# A nanobody against a helix and a strand of a DUF541 protein

How can a binder grip a surface that is partly hydrophobic and partly charged? The target, a DUF541 domain-containing protein from Xanthobacter, posed this problem at a site formed by a helix and a neighbouring strand. Alanines and larger nonpolar residues lay among arginines and other polar groups, so a binder had to cover nonpolar surface without stranding groups that needed water or a hydrogen-bond partner.

Target sequence, possibly a single domain of the protein: MGARELVPPQRGIYVGSIYYVSEPPTAQLETPTNLESLCDTQPDLKIYGVANPVPETVADINLLLDTRLQGSLAGLSTQLISLGLSGNVGDYYEYKLTNVSKYAISEASAQTVFEGMARQTACNRAIARHASQGIYQIKATYVGDLVFQRKQGAGVDASVSAKLGKVEPTVKATFSRTLNLGFSGKGLVFSFVPILRTPAIPRS

Starting nanobody: QVQLVESGGGLVQAGGSLRLSCAASGFTVNDGFMYWYRQAPGKEREWVAAINPGDDYTEYADSVKGRFTISRDNAKNTVYLQMNSLKPEDTAVYYCYVLLKRGYWGQGTQVTVSA

The predicted pose of the binder on its target:
Amino acid sequence: MGARELVPPQRGIYVGSIYYVSEPPTAQLETPTNLESLCDTQPDLKIYGVANPVPETVADINLLLDTRLQGSLAGLSTQLISLGLSGNVGDYYEYKLTNVSKYAISEASAQTVFEGMARQTACNRAIARHASQGIYQIKATYVGDLVFQRKQGAGVDASVSAKLGKVEPTVKATFSRTLNLGFSGKGLVFSFVPILRTPAIPRS
Amino acid sequence: QVQLVESGGGLVQAGGSLRLSCAASGFTVNDGFMYWYRQAPGKEREWVAAINPGDDYTEYADSVKGRFTISRDNAKNTVYLQMNSLKPEDTAVYYCYVLLKRGYWGQGTQVTVSA
């Protein structure tokens, strides 16, 4: 069971895709991008005779500012204080996912996709070389648009709103740079549900 | 219930030969991708050889090509690893692995090659 969180959210995580956990063998998963590159898997599951998942709308999700993002934003603390504001960016801004959708396939469909991948020579070789590290398949993903915006009620006072307007471009630029968002921050996978395909072998 | 039981390991001098067996139950070996792996002390488990379901297509790790042969006996539901020209660096626990709907490991058999 158990959904796993991706921090930060990212692209290139597809329902039906297979990956391995590089180190150590635990319940937590690293990003699966390495395994996906070893199995040339298309996002279109119809090539395996399986219907593509239909998105299911899910509520927006507030995300915690991670240590890296907080550190990058800490340089703005002095600037906020000099304007007479709290030095904590999190008092005025929120980090959330909007337009959240769940994409999922049944256990039976996941099995059909897995068997189809395993019959492809290049994918079979990748599975063989990494089987001792554990093989997981993605049954479901949660996808959304990453937004860094003012909290509801932040800047209700016109003076506070004007002060926030002075720093907001810098705050947004710092956020975008820290998360390496070369795109709009749309369509990011932030969570997934794995299926264990091969248990990891503990290193001796 | 899928089970794999390896046998045939032991102590052998360099240059010698051994044949490992992987007896399968709960499935037909011709239906699965069958593999041999090995793990030396302090090292990661490494792939050694593979044989595809349905045909006799085989592949080998570079370190064992020309010395090791994987084969299948459908009547005995068993996969073999014939190991010739053994070297001390072939010393390891050898594991059978099958890829079906998921992967399954055997418990391994020890091969020790003395100088």
């Amino acid at each position: 069971m158990g959904a796993r969180e991706l921090v930060p959210p990212q692209r290139g995580i597809y329902v039906g895709s297979i990956y391995y956990v590089s180190e150590p063998p635990t319940a937590q998963l690293e990003t699966p991008t390495n395994l996906e590159s070893l199995c040339d898997t298309q996002p279109d599951l119809k090539i395996y005779g399986v219907a593509n998942p239909v998105p299911e709308t899910v509520a927006d999700i507030n995300l915690l500012l991670d240590t890296r993002l907080q550190g990058s934003l800490a340089g703005l603390s002095t600037q906020l204080i000099s304007l007479g504001l709290s030095g904590n960016v999190g008092d005025y801004y929120e980090y959330k996912l909007t337009n959240v959708s769940k994409y999922a396939i049944s256990e039976a469909s996941a099995q059909t996709v897995f068997e189809g991948m395993a019959r492809q020579t290049a994918c079979n070789r990748a599975i063989a070389r990494h089987a001792s590290q554990g093989i997981y398949q993605i049954k479901a993903t949660y996808v959304g648009d990453l937004v860094f915006q003012r909290k509801q009620g932040a800047g209700v006072d016109a003076s506070v709103s004007a002060k926030l307007g002075k720093v907001e471009p810098t705050v947004k630029a710092t956020f975008s740079r820290t998360l390496n968002l070369g795109f709009s921050g749309k369509g990011l996978v932030f969570s997934f549900v794995p299926i264990l395909r091969t248990p990891a072998i503990p290193r001796s | 219930q899928v089970q794999l039981v390896e046998s045939g390991g032991g102590l052998v001098q360099a240059g010698g030969s051994l044949r490992l067996s992987c007896a399968a139950s709960g499935f037909t070996v011709n239906d699965g991708f069958m593999y041999w792996y090995r793990q030396a002390p302090g090292k990661e488990r490494e792939w050694v050889a593979a044989i595809n379901p349905g045909d006799d297509y085989t592949e080998y790790a570079d370190s064992v090509k020309g010395r090791f042969t994987i084969s299948r006996d459908n009547a005995k539901n068993t996969v073999y690893l014939q190991m010739n020209s053994l070297k001390p660096e072939d010393t390891a626990v050898y594991y059978c692995y099958v890829l079906l709907k998921r992967g399954y490991w055997g418990q391994g058999t020890q091969v020790t090659v003395s100088a």

All structures here, and all gains, losses and ties in affinity, were computed rather than measured. Residues are numbered sequentially along each chain, not by an antibody scheme. Each trial made one change to the current lead, the best design up to that point.

## The R197 strand and the helix around A128

The first trial was K101R in the binder's CDR3. The lysine lay against target Q111, and its backbone formed a hydrogen bond with target R197. Predicted affinity was essentially unchanged, so the starting design remained the lead. Arginine kept the backbone bond but lost the Q111 contact, which suggested that this contact mattered little.

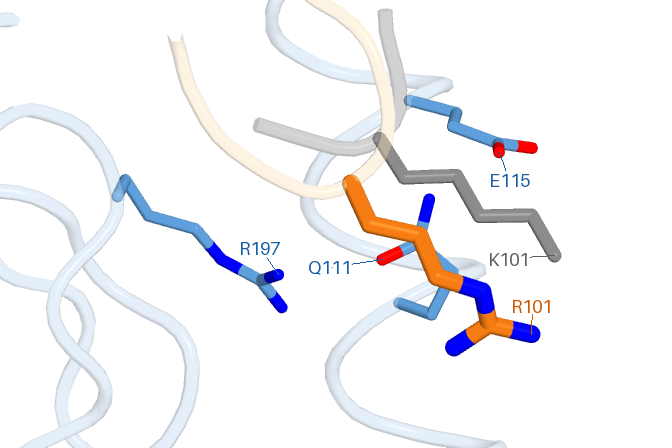
K101R near target Q111, E115 and R197, with the old side chain in gray, the new one in orange and target residues in blue. Throughout, dashed lines are the polar contacts of just the one model drawn; the description keeps to bonds found in a majority of the models.

Y35Q, in CDR1, replaced a tyrosine that hydrogen-bonded to target N124 and rested on A128. Predicted affinity decreased, and the change was dropped. The variant could not be placed reliably on the target. Glutamine can form hydrogen bonds too, but it probably could not match a rigid ring that both covered the alanine and held a hydroxyl within reach of N124.

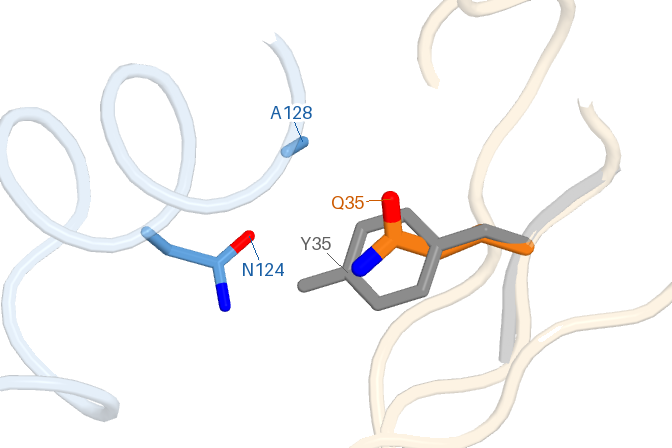
Y35Q laid onto the earlier design's pose, with target N124 and A128.

Y97N addressed a CDR3 tyrosine that contacted target A131 and T198 and hydrogen-bonded to the latter. Predicted affinity stayed about level, and the lead kept its tyrosine. Asparagine made no persistent contact with the target, and binder E44 lost its packing and salt bridge with target R203. The contacts did not explain why these losses cost so little.

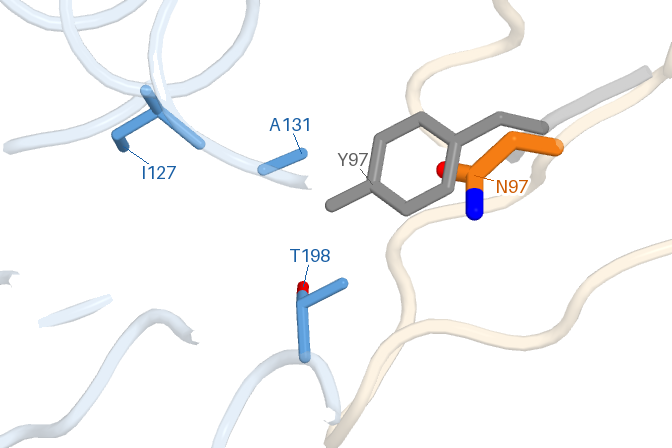
Y97N with target I127, A131 and T198.

Y97V put a small hydrophobic side chain in place of the same ring beside A131 and T198. This time predicted affinity decreased. The modelled complex was too uncertain to interpret, but since asparagine had been tolerated, loss of the ring alone seemed an insufficient explanation.

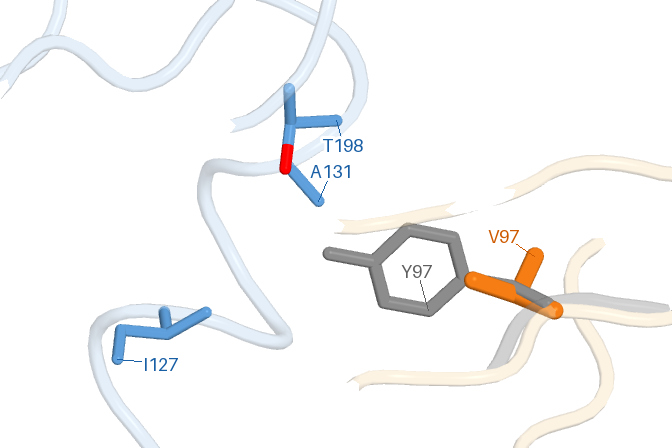
Y97V laid onto the earlier design's pose, with target I127, A131 and T198.

Y97T offered a hydroxyl, the group that tyrosine could present to T198, on a much shorter side chain. Predicted affinity again decreased, and no dependable binding arrangement emerged. Threonine and valine both branch at the beta carbon, close to the backbone, and that shape may have fitted poorly here.

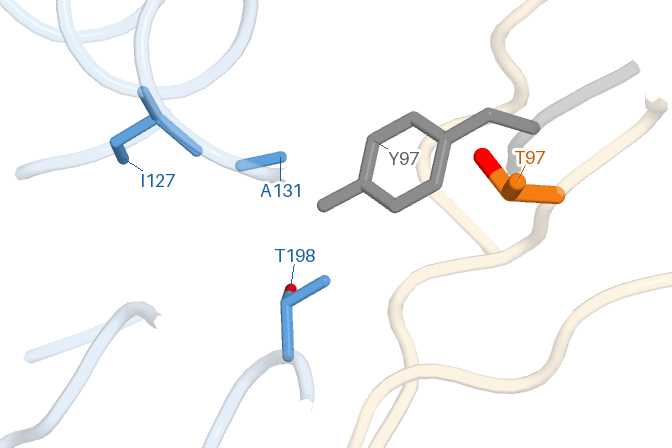
Y97T with target I127, A131 and T198.

Y97K exchanged the tyrosine facing A131 and T198 for a long, positively charged chain. The result was a decrease in predicted affinity, so Y97 stayed. The binder's position was again uncertain. One plausible cost was bringing a charge against an uncharged patch of the target.

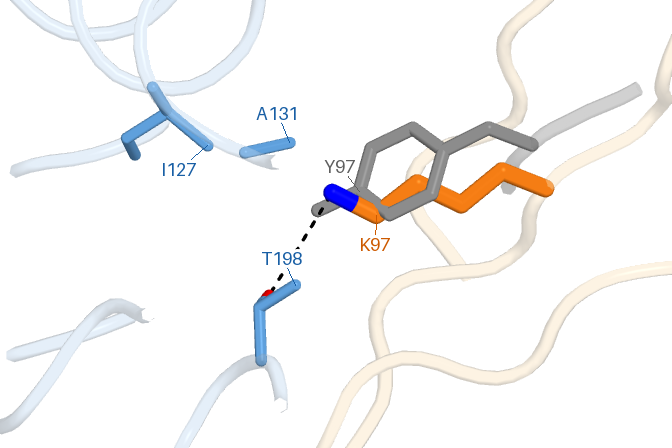
Y97K with target I127, A131 and T198.

## CDR1 and CDR2 around R119

N52L changed a CDR2 asparagine that had no lasting contact with the target. Predicted affinity increased, and the variant became the current lead. Leucine only grazed target R119 and N124, but the backbone of binder P53 gained a hydrogen bond to R119. Elsewhere, binder R102 lost contact with target R197, and binder W105 with A131. The benefit may have come from settling CDR2 against R119 more than from the leucine's own contacts.

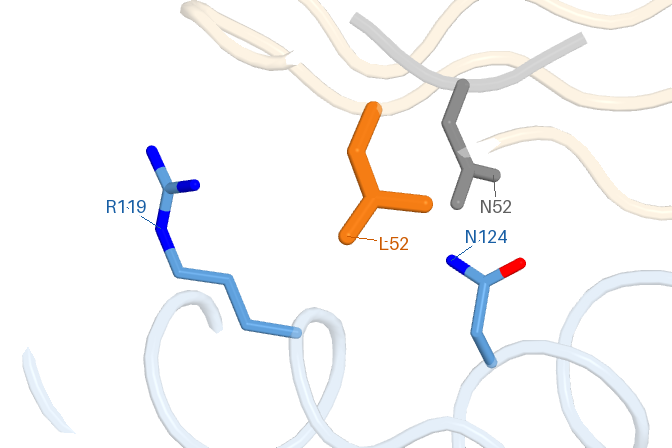
N52L with target R119 and N124.

F33Y added a hydroxyl to a CDR1 ring that sat against target A118 and R119. Predicted affinity decreased, and phenylalanine was retained. Tyrosine still reached A118 but no longer R119, and the P53 backbone bond to R119 disappeared. The extra hydroxyl may have disturbed a close fit around that arginine.

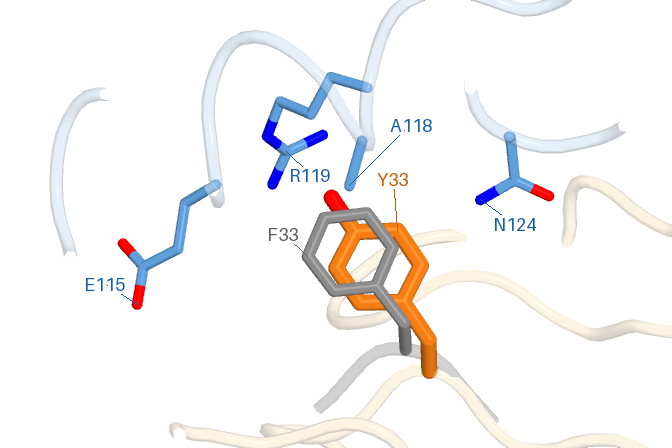
F33Y with target E115, A118, R119 and N124.

Y57Q replaced a CDR2 tyrosine that leaned on target T121. An increase in predicted affinity made this the new lead. Glutamine brushed R119 and T121 only lightly, while binder Y37 gained contact with target A128, and binder R102 with R197 and P199. Removing the bulky ring perhaps let the nanobody seat better across the whole site.

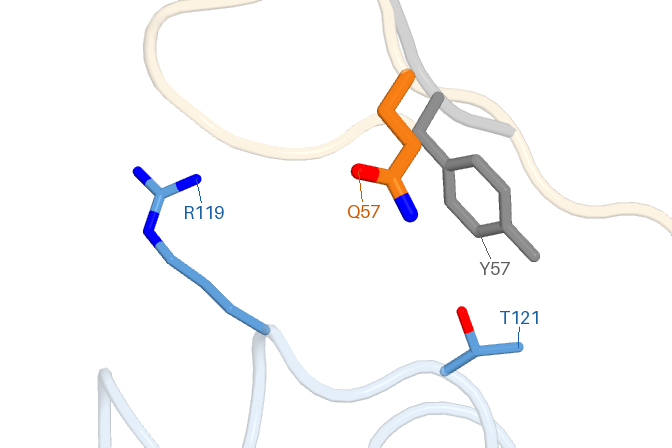
Y57Q with target R119 and T121.

## The R197 and R119 sides of the site

K101E reversed the charge of a CDR3 residue whose only contact in the current lead was its backbone bond to target R197. Predicted affinity increased, and the glutamate was carried forward. The backbone bond remained, and binder Q57 gained a hydrogen bond to target T121. No salt bridge appeared at E101, so the local contacts did not account for the gain. General electrostatics near an arginine-bearing surface could have done so, which would also fit the neutral result of exchanging one positive residue for another in K101R.

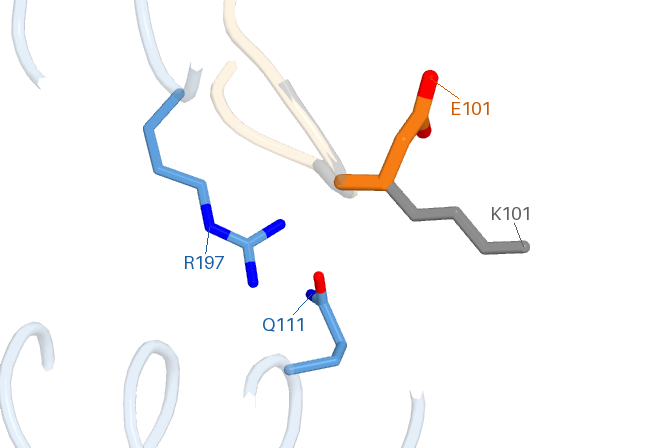
K101E with target Q111 and R197.

P53Y replaced the CDR2 proline whose backbone hydrogen-bonded to target R119. Predicted affinity decreased sharply, and the lead was unchanged. Tyrosine lay against R119, and the backbone of binder R45 gained a bond to target S132, but the backbone bond at position 53 was gone. Binder F33 also lost contact with E115, L52 lost R119, and L100 lost its backbone bond to Q111. Proline restricts backbone geometry, and it had probably held the loop in a shape on which these contacts depended.

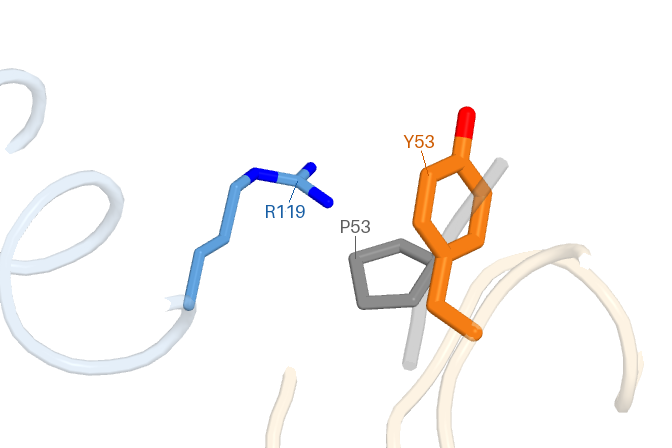
P53Y with target R119.

R102V shortened a CDR3 arginine that lay along target R197 and P199. There was no clear shift in predicted affinity, and the change was not adopted. Valine kept both contacts and added L196, suggesting that the arginine's charge was dispensable and that a little more nonpolar contact brought no net benefit.

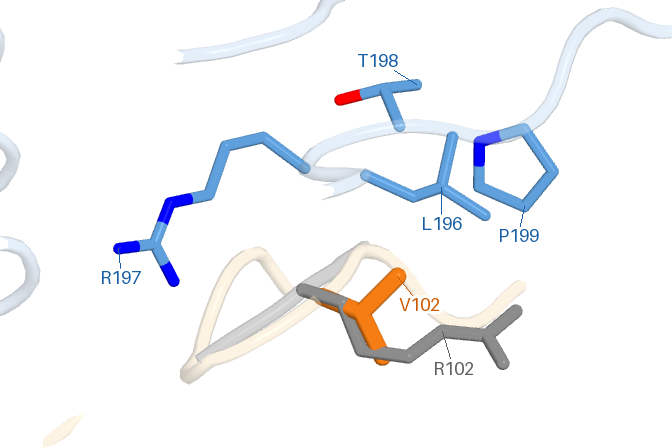
R102V with target L196, R197, T198 and P199.

F33I put a branched aliphatic side chain in place of the ring that now touched target E115, A118 and R119. A large decrease in predicted affinity followed, and F33 stayed. The calculation could not settle on a trustworthy complex. Together with F33Y, this suggested that the position needed a flat, nonpolar ring, and that neither hydrophobicity nor aromaticity alone was enough.

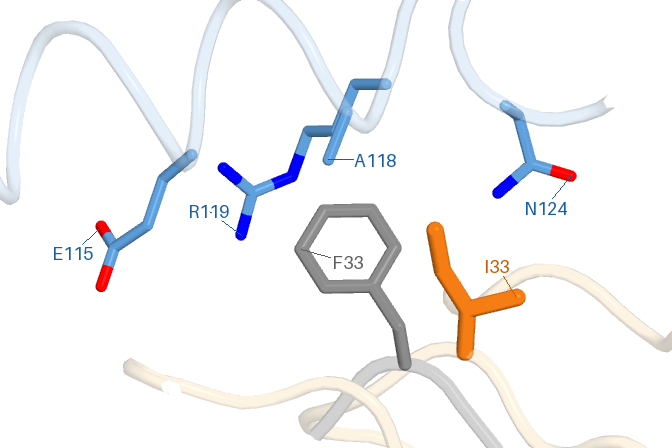
F33I with target E115, A118, R119 and N124.

R102Q gave the residue beside target R197 and P199 a neutral, polar side chain. Predicted affinity held roughly steady, and the lead kept arginine. Glutamine touched R197 but not P199. With charged, nonpolar and polar residues all performing alike, side-chain identity appeared to matter little at this position.

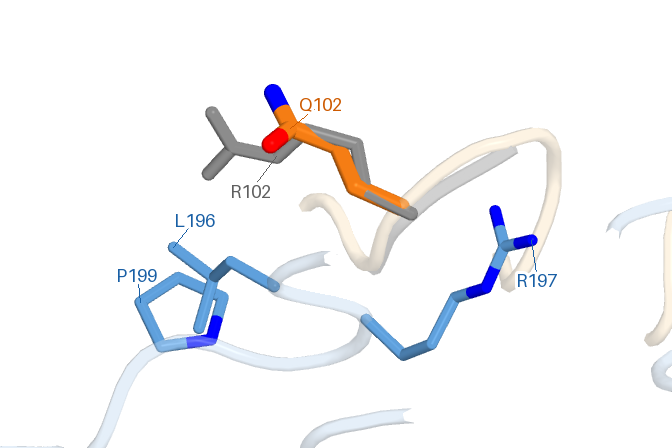
R102Q with target L196, R197 and P199.

## Around T198 and N124

Y97L returned to the tyrosine that contacted target A131 and hydrogen-bonded to T198. Predicted affinity was about the same, so the lead stood. Leucine only skimmed A131. Binder L99 gained contact with T198 and W105 with S132, while Y37 lost A131 and R102 lost P199. Leucine and asparagine are both uncharged and, like tyrosine, branch at the gamma carbon. That shared shape might explain why they were tolerated when valine, threonine and lysine were not, although leucine was tested in a later lead.

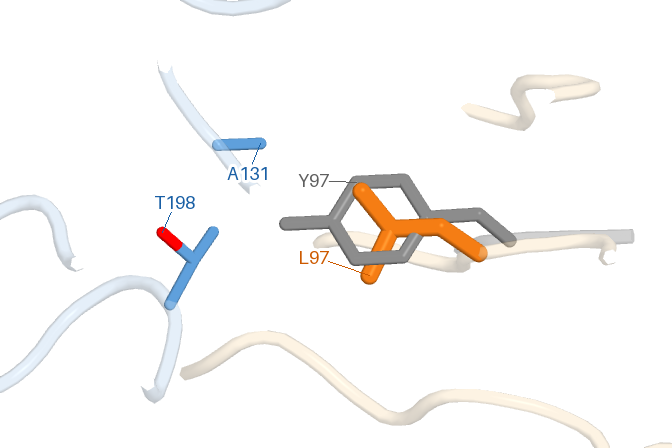
Y97L with target A131 and T198.

L99I moved the branch point of a CDR3 side chain that rested on target F114. Predicted affinity increased, and the variant took over as the current lead. Isoleucine kept F114 and also reached T198, and binder E59 gained contact with target T121. Meanwhile, binder Y97 lost its hydrogen bond to T198 and Y37 its contact with A131. The new shape probably filled the space between helix and strand better, enough to outweigh those losses.

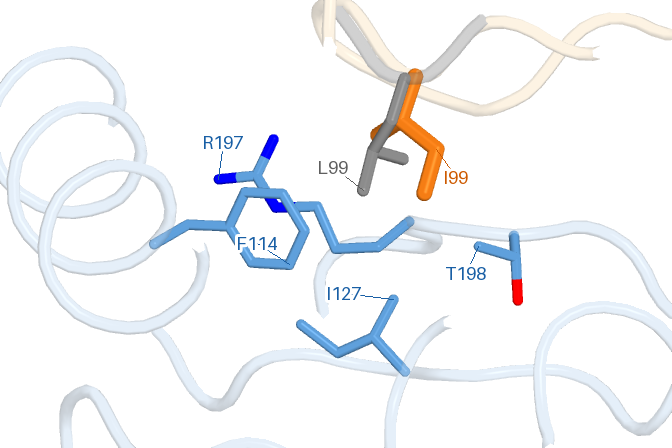
L99I with target F114, I127, R197 and T198.

A50G removed a CDR2 methyl group that made only slight contact with target N124. Predicted affinity hardly moved, and alanine was kept. Glycine had no regular contact with the target, and binder E59 lost a hydrogen bond to T121. Neither interaction seemed to contribute much.

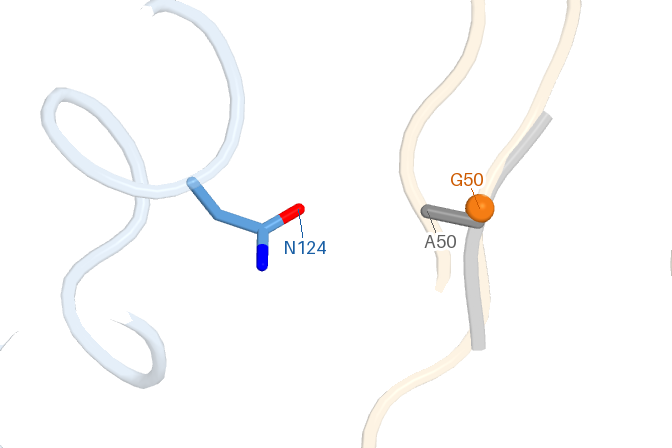
A50G with target N124.

## The whole interface

The best design overall carried N52L, Y57Q, L99I and K101E. Its predicted affinity was far higher than that of the starting nanobody, and its interface was modelled with confidence.

Final sequence: QVQLVESGGGLVQAGGSLRLSCAASGFTVNDGFMYWYRQAPGKEREWVAAILPGDDQTEYADSVKGRFTISRDNAKNTVYLQMNSLKPEDTAVYYCYVILERGYWGQGTQVTVSA

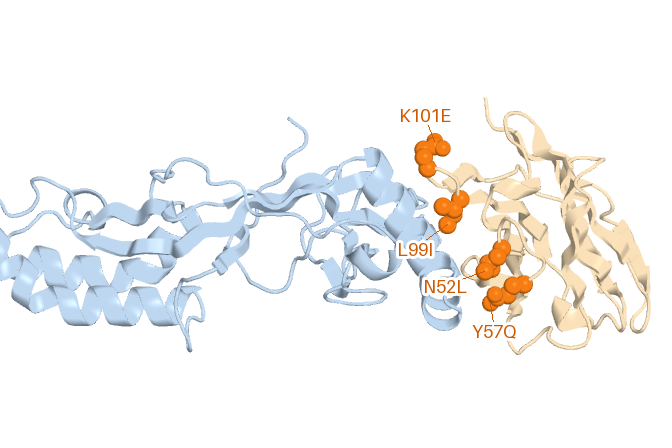
The final complex, with the target in pale blue, the binder in pale orange and the side chains that differ from the start as orange spheres.

Along the target's helix, the predictions favored two aromatic residues on the binder: F33 against E115, A118 and R119, and Y35 covering A128 while bonding to N124. Framework Y37 and W47 also covered A128, though they were never varied. Around target R119, the preferred CDR2 had leucine at 52 and proline at 53, with D55 supplying a modelled salt bridge. Polar Q57 suited target T121, and E59 paired with target R125.

Toward the strand, the predictions favored isoleucine at binder position 99, between target F114 and T198, and an acidic residue at 101. The backbones of E101 and G103 bonded to target R197. Positions 50 and 102 accepted the alternatives tried, and position 97 accepted tyrosine, leucine or asparagine. The changes to avoid, by these predictions, were above all isoleucine at 33 and tyrosine at 53, followed by tyrosine at 33, glutamine at 35, and valine, threonine or lysine at 97.